Researcher: The target is a bacterial SRPBCC family protein, with this sequence: MNMNNDAHGTLLAADTIRLQRTLPGPVERVWRYLTEPELRRQWLAGGAFGAPGDRHELVFRNNSLTENDEPAPAKYADMADEVRIHGRVVECTPHERLVITWNENDEGVGSEVAFELQPRGSEVELTLTHSRLPSRDSMLSVAGGWHAHLRVLIARLRDETPPGLWASFNQLEAEYDRLIPQATDPAAA

The starting binder is: MTREQAERRLRELRRRVDAADGPEDAARARAAFMLFLFLLQPNAPRAERERYRRRLEALRRELDEK

Co-folded model of the target and the binder:
Amino acid sequence: MNMNNDAHGTLLAADTIRLQRTLPGPVERVWRYLTEPELRRQWLAGGAFGAPGDRHELVFRNNSLTENDEPAPAKYADMADEVRIHGRVVECTPHERLVITWNENDEGVGSEVAFELQPRGSEVELTLTHSRLPSRDSMLSVAGGWHAHLRVLIARLRDETPPGLWASFNQLEAEYDRLIPQATDPAAA
Amino acid sequence: MTREQAERRLRELRRRVDAADGPEDAARARAAFMLFLFLLQPNAPRAERERYRRRLEALRRELDEK
Repeated sequence: MNMNNDAHGTLLAADTIRLQRTLPGPVERVWRYLTEPELRRQWLAGGAFGAPGDRHELVFRNNSLTENDEPAPAKYADMADEVRIHGRVVECTPHERLVITWNENDEGVGSEVAFELQPRGSEVELTLTHSRLPSRDSMLSVAGGWHAHLRVLIARLRDETPPGLWASFNQLEAEYDRLIPQATDPAAA
Repeated sequence: MTREQAERRLRELRRRVDAADGPEDAARARAAFMLFLFLLQPNAPRAERERYRRRLEALRRELDEK
């Protein structure tokens, strides 16, 4: 059952966002979409992981990721489409948990994203937690970015046409800008 | 991302900010800014990374004024 399978991410802390999704199973297939470059590039990024501790590159081609995207982004895809970021595998427990650093600099400083999988009958519950985010702008960007990419993942796992990545991000930017508090709001418990 | 990729993306962001006219253009520029931040971290010395950060902050301020 996929009702509410597009909920906004949750702020777990000032530096941490979580998203949860129900994915088609089995869990072994979902794991391949996280770990195998050819499958991962269909919804996120190519690039092979190394052994834990080894540096890897993720290769994004966001302007050509989805078929029915905004016309303006398609014009720019050929010039600036490919982006590479660096990271390392921190933890890897097959079919259960993958933790990688995100956009790690030369000093080993970066944020961290954890993918946790739990089989639920014929489906898989994914919990994605991105932590050590350094600013509100990064929180907004990460929440919107993962939300948009998870829409693509779900569509690919269902062999369906995904929504356009740019179209999704345009929508989600405004929504998350309202949801993520400005730094000066002391109140809200 | 390489230095060359970062400079290309910043030029694109600059063009979008400069050309933005009306709410729809501003929204597209904000989305491009957000996707760049999702992927941002040039593989470069710390001082160069700080210059990119300052340039992005300036672009964000200009965009917020539109």

Modeller: All the structures and outcomes here are computed predictions, and none is a laboratory measurement.

Researcher: The first variant changes the binder's Arg30 to Val, in helix 2. The starting design has no reliable pose, so Arg30 has no known partner. How does binding compare?

Modeller: It is predicted to bind worse. The variant has no reliable pose either, so contacts cannot explain why. The starting design remains the current lead.

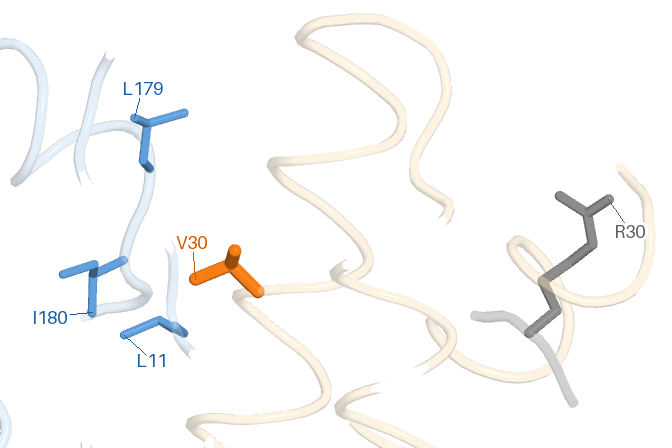
Binder Arg30 to Val near target Leu11, Leu179 and Ile180, with the old binder overlaid on the variant's pose, the old side chain gray, the new one orange and target residues blue. Each close-up shows one of several predicted models, with close polar atoms joined by dashes; only those that persist from model to model count as bonds in the text.

Researcher: Is Leu35 to Met favourable? It is also in helix 2, with no contacts to go on.

Modeller: Yes, it is predicted to be favourable, and becomes the current lead. The binder now has a credible pose, with Met35 against the target's Asn62, Trp166 and Phe169. A longer, flexible hydrophobic side chain probably fits this aromatic patch better than branched leucine.

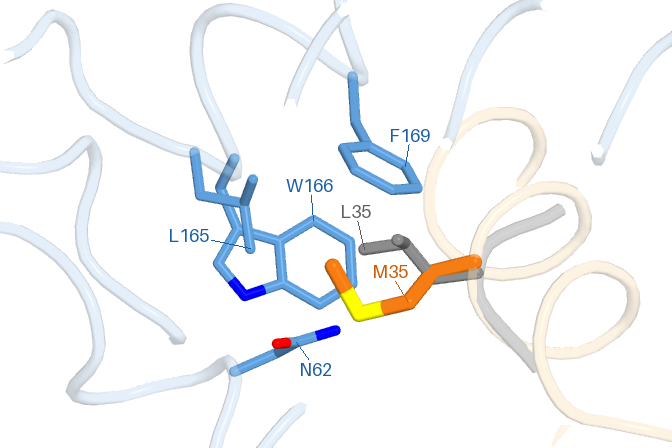
Leu35 to Met, with target Asn62, Leu165, Trp166 and Phe169.

Researcher: Ala32, in helix 2, rests on the target's Tyr76 and Trp166. Does Ala32 to Tyr give better affinity?

Modeller: No, predicted affinity is about equal, so Ala32 stays. Tyrosine lies against the target's Met79 and Trp166. The binder's Phe38 gains a backbone hydrogen bond with target Ser141, while Met35 leaves Asn62. The ring seems to trade contacts without net benefit.

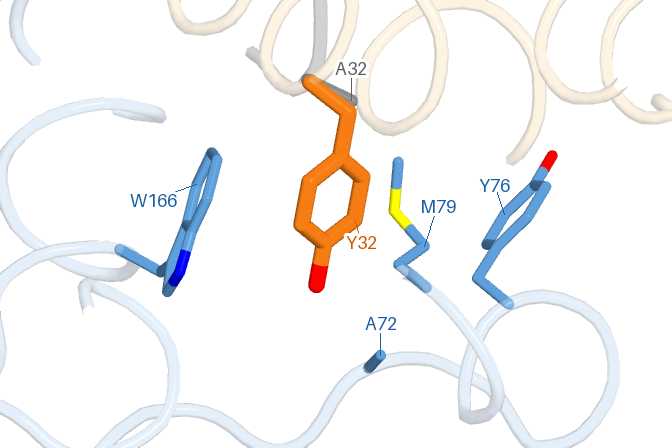
Ala32 to Tyr, with target Ala72, Tyr76, Met79 and Trp166.

Researcher: Glu57, in helix 3, sits close to the target's Asp137. Would Glu57 to Arg destabilise the complex?

Modeller: No, the complex is predicted to be greatly stabilised, and this becomes the current lead. Arg57 only grazes the target's Asp137 and Asp185, so the gain probably comes from removing repulsion between negative charges. The binder's Ala44 and Arg49 also gain hydrogen bonds to target Asn105 and Asn103 respectively, while residues 40, 41 and 43 give up contacts along that target loop.

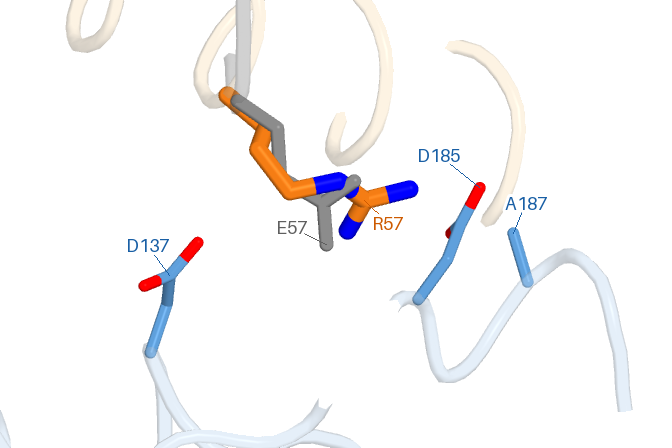
Glu57 to Arg, with target Asp137, Asp185 and Ala187.

Researcher: Leu39, in helix 2, contacts the target's Phe60 and hydrogen-bonds through its backbone to Asn103. Pro45, in the following loop, rests on target Glu107. Do Leu39 to Met and Pro45 to Asp together gain affinity?

Modeller: No, they reduce predicted affinity and are dropped. Met39 keeps leucine's contacts and adds the target's Asn62 and Val83, but Asp45 only brushes Asn105 and Glu107. The binder's Arg28 loses its salt bridge to target Glu70. Replacing a rigid proline with an acid beside Glu107 may be costly, though neither edit is tested alone.

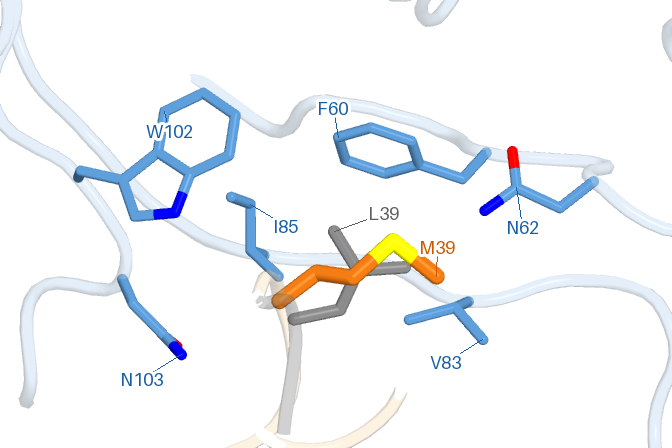
Leu39 to Met, with target Phe60, Asn62, Val83, Ile85, Trp102 and Asn103.

Researcher: Leu40, in the same binder loop, leans on the target's Val83. Should I expect Leu40 to Asn to leave binding intact?

Modeller: Predicted binding changes greatly for the worse, so the current lead stands. Asn40 hardly reaches the target's Val83 and Asn103, and the pose shifts. The binder's Asn43 and Ala44 lose their hydrogen bonds to target Asp106 and Asn105. In this setting, leucine may help hold the loop in place.

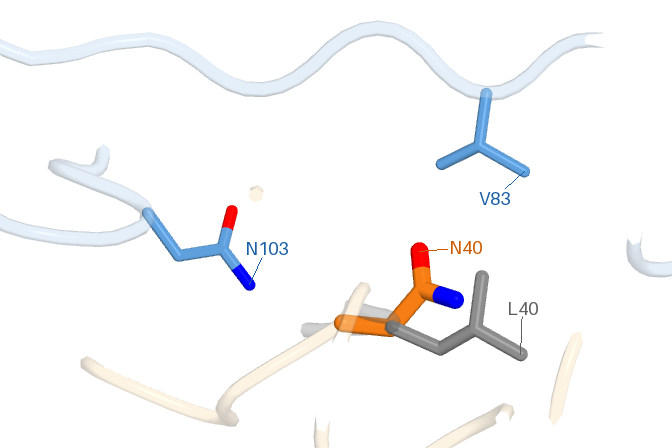
Leu40 to Asn, with target Val83 and Asn103.

Researcher: Arg16 in helix 1 lies against the target's Tyr76, and Arg53 in helix 3 against Pro134. How does binding compare after Arg16 to Gln with Arg53 to Lys?

Modeller: It is predicted to be much worse, and neither edit is kept. Gln16 stays on Tyr76 and adds a backbone hydrogen bond, but Lys53 finds no lasting partner. The hydrogen bonds from the binder's Ala44 and Arg49 to target Asn105 and Asn103 disappear. Arginine's reach and broad, flat tip may matter at either position.

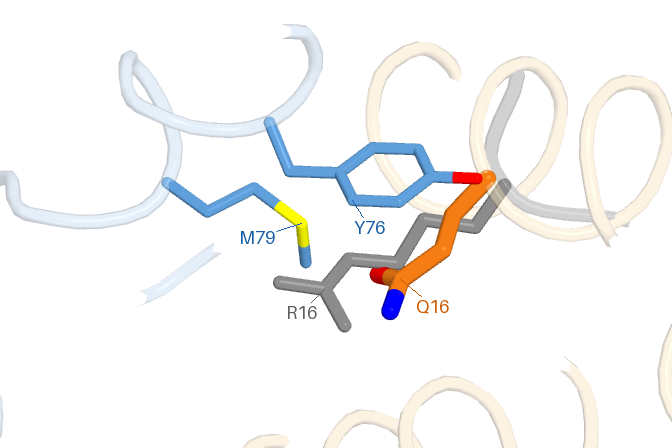
Arg16 to Gln, with target Tyr76 and Met79.

Researcher: Is Leu37 to Gly combined with Leu40 to Asn favourable? Leu37, in helix 2, presses on the target's Asp137, and Leu40 on Val83.

Modeller: Yes, the pair is predicted to be favourable, and makes the new current lead. Gly37 only skims target Ser141, and Asn40 again makes little contact. The binder's Arg15 gains a salt bridge to target Asp78, and Asn43 settles against Asp106. Since Asn40 alone fares badly on the same design, Gly37 makes the difference, at least in combination. Removing a bulky hydrophobic group beside charged Asp137 may let the helix sit more comfortably.

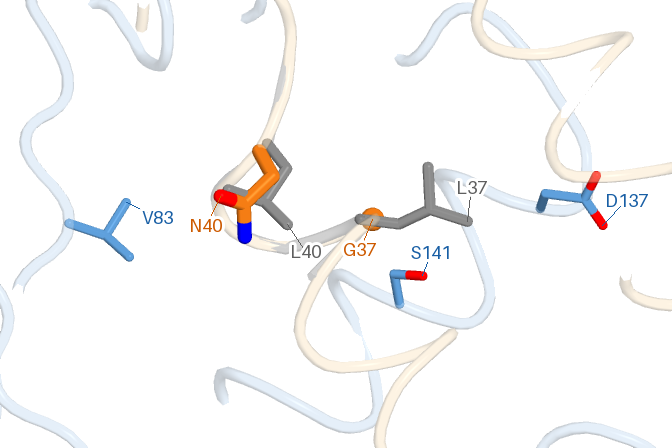
Leu37 to Gly and Leu40 to Asn, with target Val83, Asp137 and Ser141.

Researcher: Met35 sits on the target's Asn62, Trp166 and Phe169, while the binder's loop residue Gln41 just grazes Asn103. Does Met35 to Phe with Gln41 to Pro give better affinity?

Modeller: Yes, predicted affinity is better, and both edits enter the current lead. Phe35 keeps methionine's partners and adds target Pro73, while Pro41 makes a backbone hydrogen bond to Asn103. The binder's Met1 and Gln5 gain hydrogen bonds to the backbone of target Arg84 and Glu82. Arg16 moves from Tyr76 and Met79 to Pro73, and Arg15 loses its salt bridge. A ring plausibly suits the aromatic patch, and proline may stiffen the loop, but the credit cannot be divided.

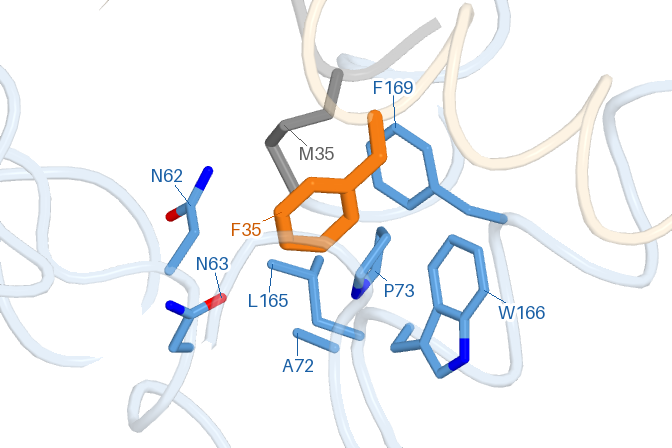
Met35 to Phe, with target Asn62, Asn63, Ala72, Pro73, Leu165, Trp166 and Phe169.

Researcher: Arg16 now rests on the target's Pro73. Leu39 contacts Phe60, Val83 and Ile85, with its backbone bonded to Asn103. Would Arg16 to Met plus Leu39 to Lys destabilise the complex?

Modeller: Yes, it is predicted to be severely destabilised, and both edits are dropped. No reliable pose remains. Burying lysine's charge among hydrophobic residues is a likely cause, though losing Arg16 may contribute.

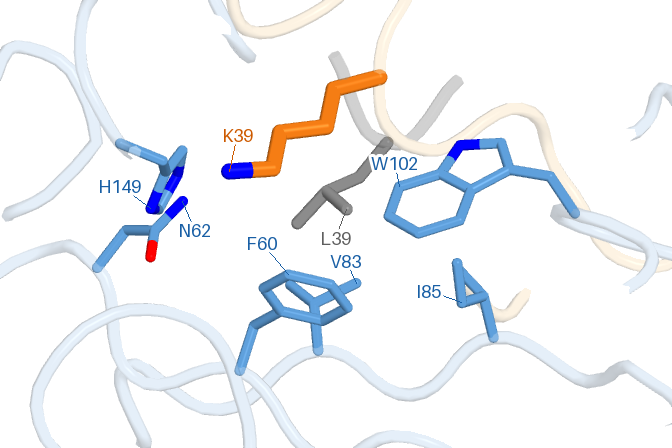
Leu39 to Lys, overlaid on the earlier design's pose, with target Phe60, Asn62, Val83, Ile85, Trp102 and His149.

Researcher: Phe36, in helix 2, covers the target's Pro73 and Ala74. Is Phe36 to Leu a gain-of-affinity edit?

Modeller: No, it sharply reduces predicted affinity, so Phe36 stays. The binder can no longer be placed with confidence. Aromatic faces stack well on proline, and the smaller leucine probably cannot replace that fit.

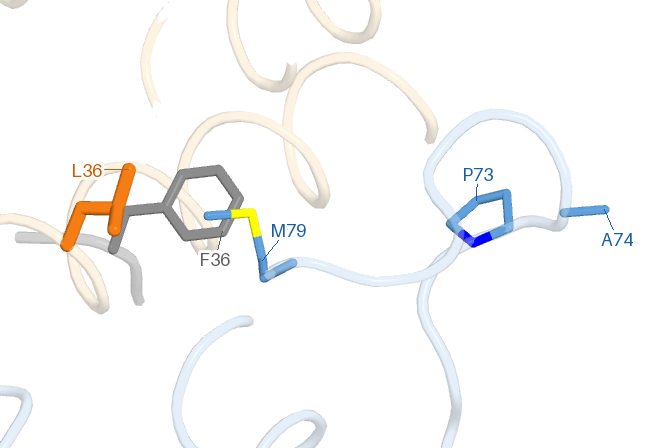
Phe36 to Leu, with target Pro73, Ala74 and Met79.

Researcher: Arg8, in helix 1, forms a salt bridge with the target's Asp78, and Ala32 now touches Pro73. Do Arg8 to His and Ala32 to Asp together leave binding intact?

Modeller: They change predicted binding greatly for the worse, and are not kept. His8 hardly reaches Asp78, while Asp32 stays on Pro73. The pose shifts, breaking the links from the binder's Gln5 to target Glu82 and from Arg28 to Glu70. Shorter, mostly neutral histidine is probably a poor partner for Asp78, and an acid may be unwelcome against Pro73. Either edit could be responsible.

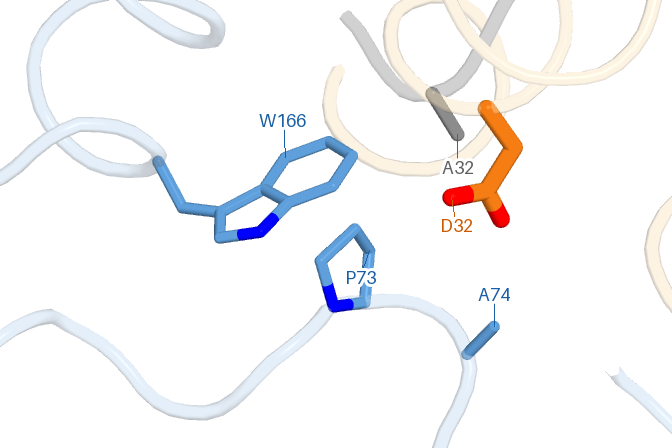
Ala32 to Asp, with target Pro73, Ala74 and Trp166.

Researcher: How does binding compare with Arg16 to Lys alone, where the arginine lies on target Pro73?

Modeller: It is predicted to be much worse, so Arg16 stays. The binder adopts a different pose, with Lys16 on target Tyr76. Positive charge alone appears insufficient. Arginine's flat guanidinium group may be what suits this surface, which would also fit the variants with glutamine and methionine.

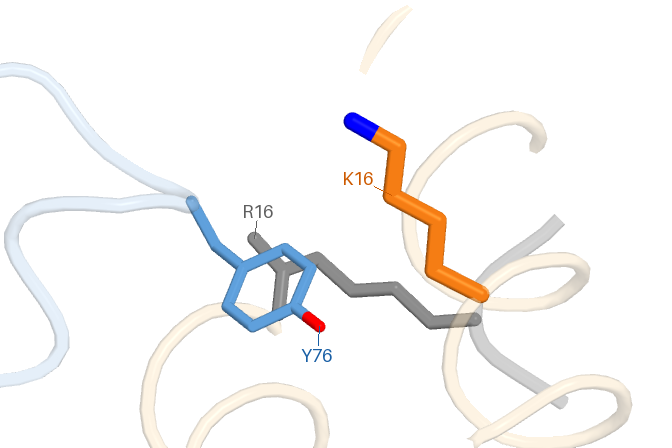
Arg16 to Lys beside target Tyr76, with the old binder overlaid on the variant's pose.

Researcher: Is Ala32 to Glu favourable on its own, given that the alanine touches target Pro73?

Modeller: No, it is predicted to be unfavourable, and the current lead stands. Glu32 keeps that contact and forms a salt bridge with target Lys75, but the binder's Arg16 leaves Pro73 and ends up near the positive Lys75. That disturbance probably outweighs the bridge. Since tyrosine is tolerated in an earlier design, charge may matter more than size here.

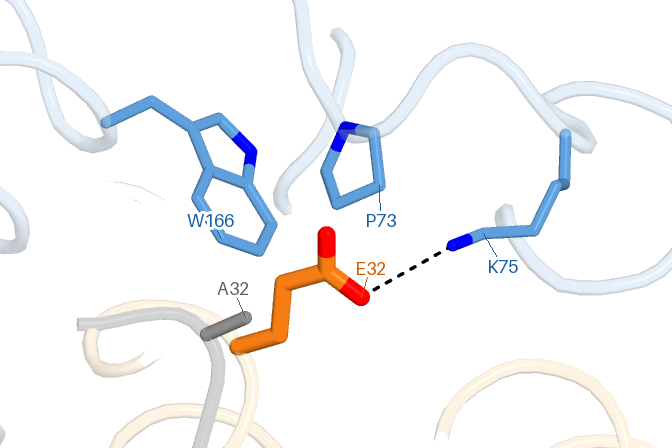
Ala32 to Glu, with target Pro73, Lys75 and Trp166.

Researcher: Gln5, in helix 1, hydrogen-bonds to the backbone of the target's Glu82. Does Gln5 to Arg give better affinity?

Modeller: No, predicted affinity is far poorer, and the edit is dropped. There is no trustworthy pose to inspect. Despite the nearby target acids, the longer arginine may be unable to reproduce glutamine's bond to the backbone.

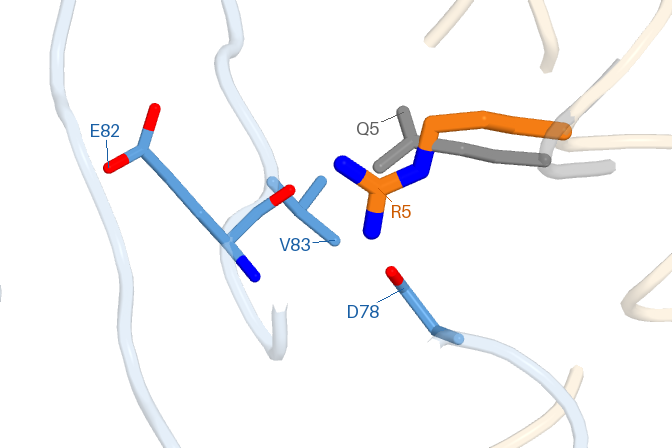
Gln5 to Arg, overlaid on the earlier design's pose, with target Asp78, Glu82 and Val83.

Researcher: Which design is best overall?

Modeller: The one carrying Leu35 to Phe, Leu37 to Gly, Leu40 to Asn, Gln41 to Pro and Glu57 to Arg. It has a confidently modelled interface and is predicted to bind far better than the start. Its sequence is: MTREQAERRLRELRRRVDAADGPEDAARARAAFMFFGFLNPPNAPRAERERYRRRLRALRRELDEK

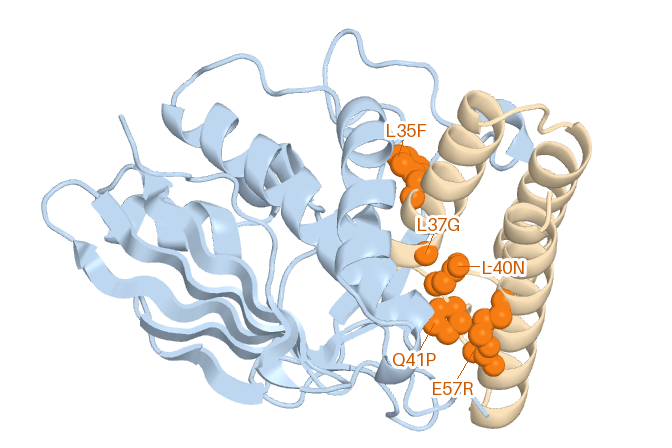
The whole final complex, with the target pale blue, the binder pale orange and side chains that differ from the start as orange spheres.

Researcher: What does this target want from a binder?

Modeller: The predictions favour a hydrophobic face on helix 2, with Phe35 against the target's Trp166 and Phe169, Phe36 on Pro73 and Ala74, and Leu39 among Phe60, Val83 and Ile85. The binder's Met34 and Phe38, though never varied, extend that face, Phe38 reaching target Trp102 and Trp146. The following loop and Arg49 hydrogen-bond to target Asn103, Asn105 and Asp106, with Asn40 favoured only alongside Gly37.

Around this core, the predictions favour Gln5 at the target's Glu82 backbone, Arg16 on Pro73 and Arg57 beside Asp137. The binder's Arg8, Arg28, Arg30 and Arg60 pair with the target acids Asp78, Glu70, Glu173 and Asp177. The predictions argue against acids at binder positions 32 and 57, a smaller side chain at 36 and probably a charge at 39, and against assuming that lysine can stand in for arginine.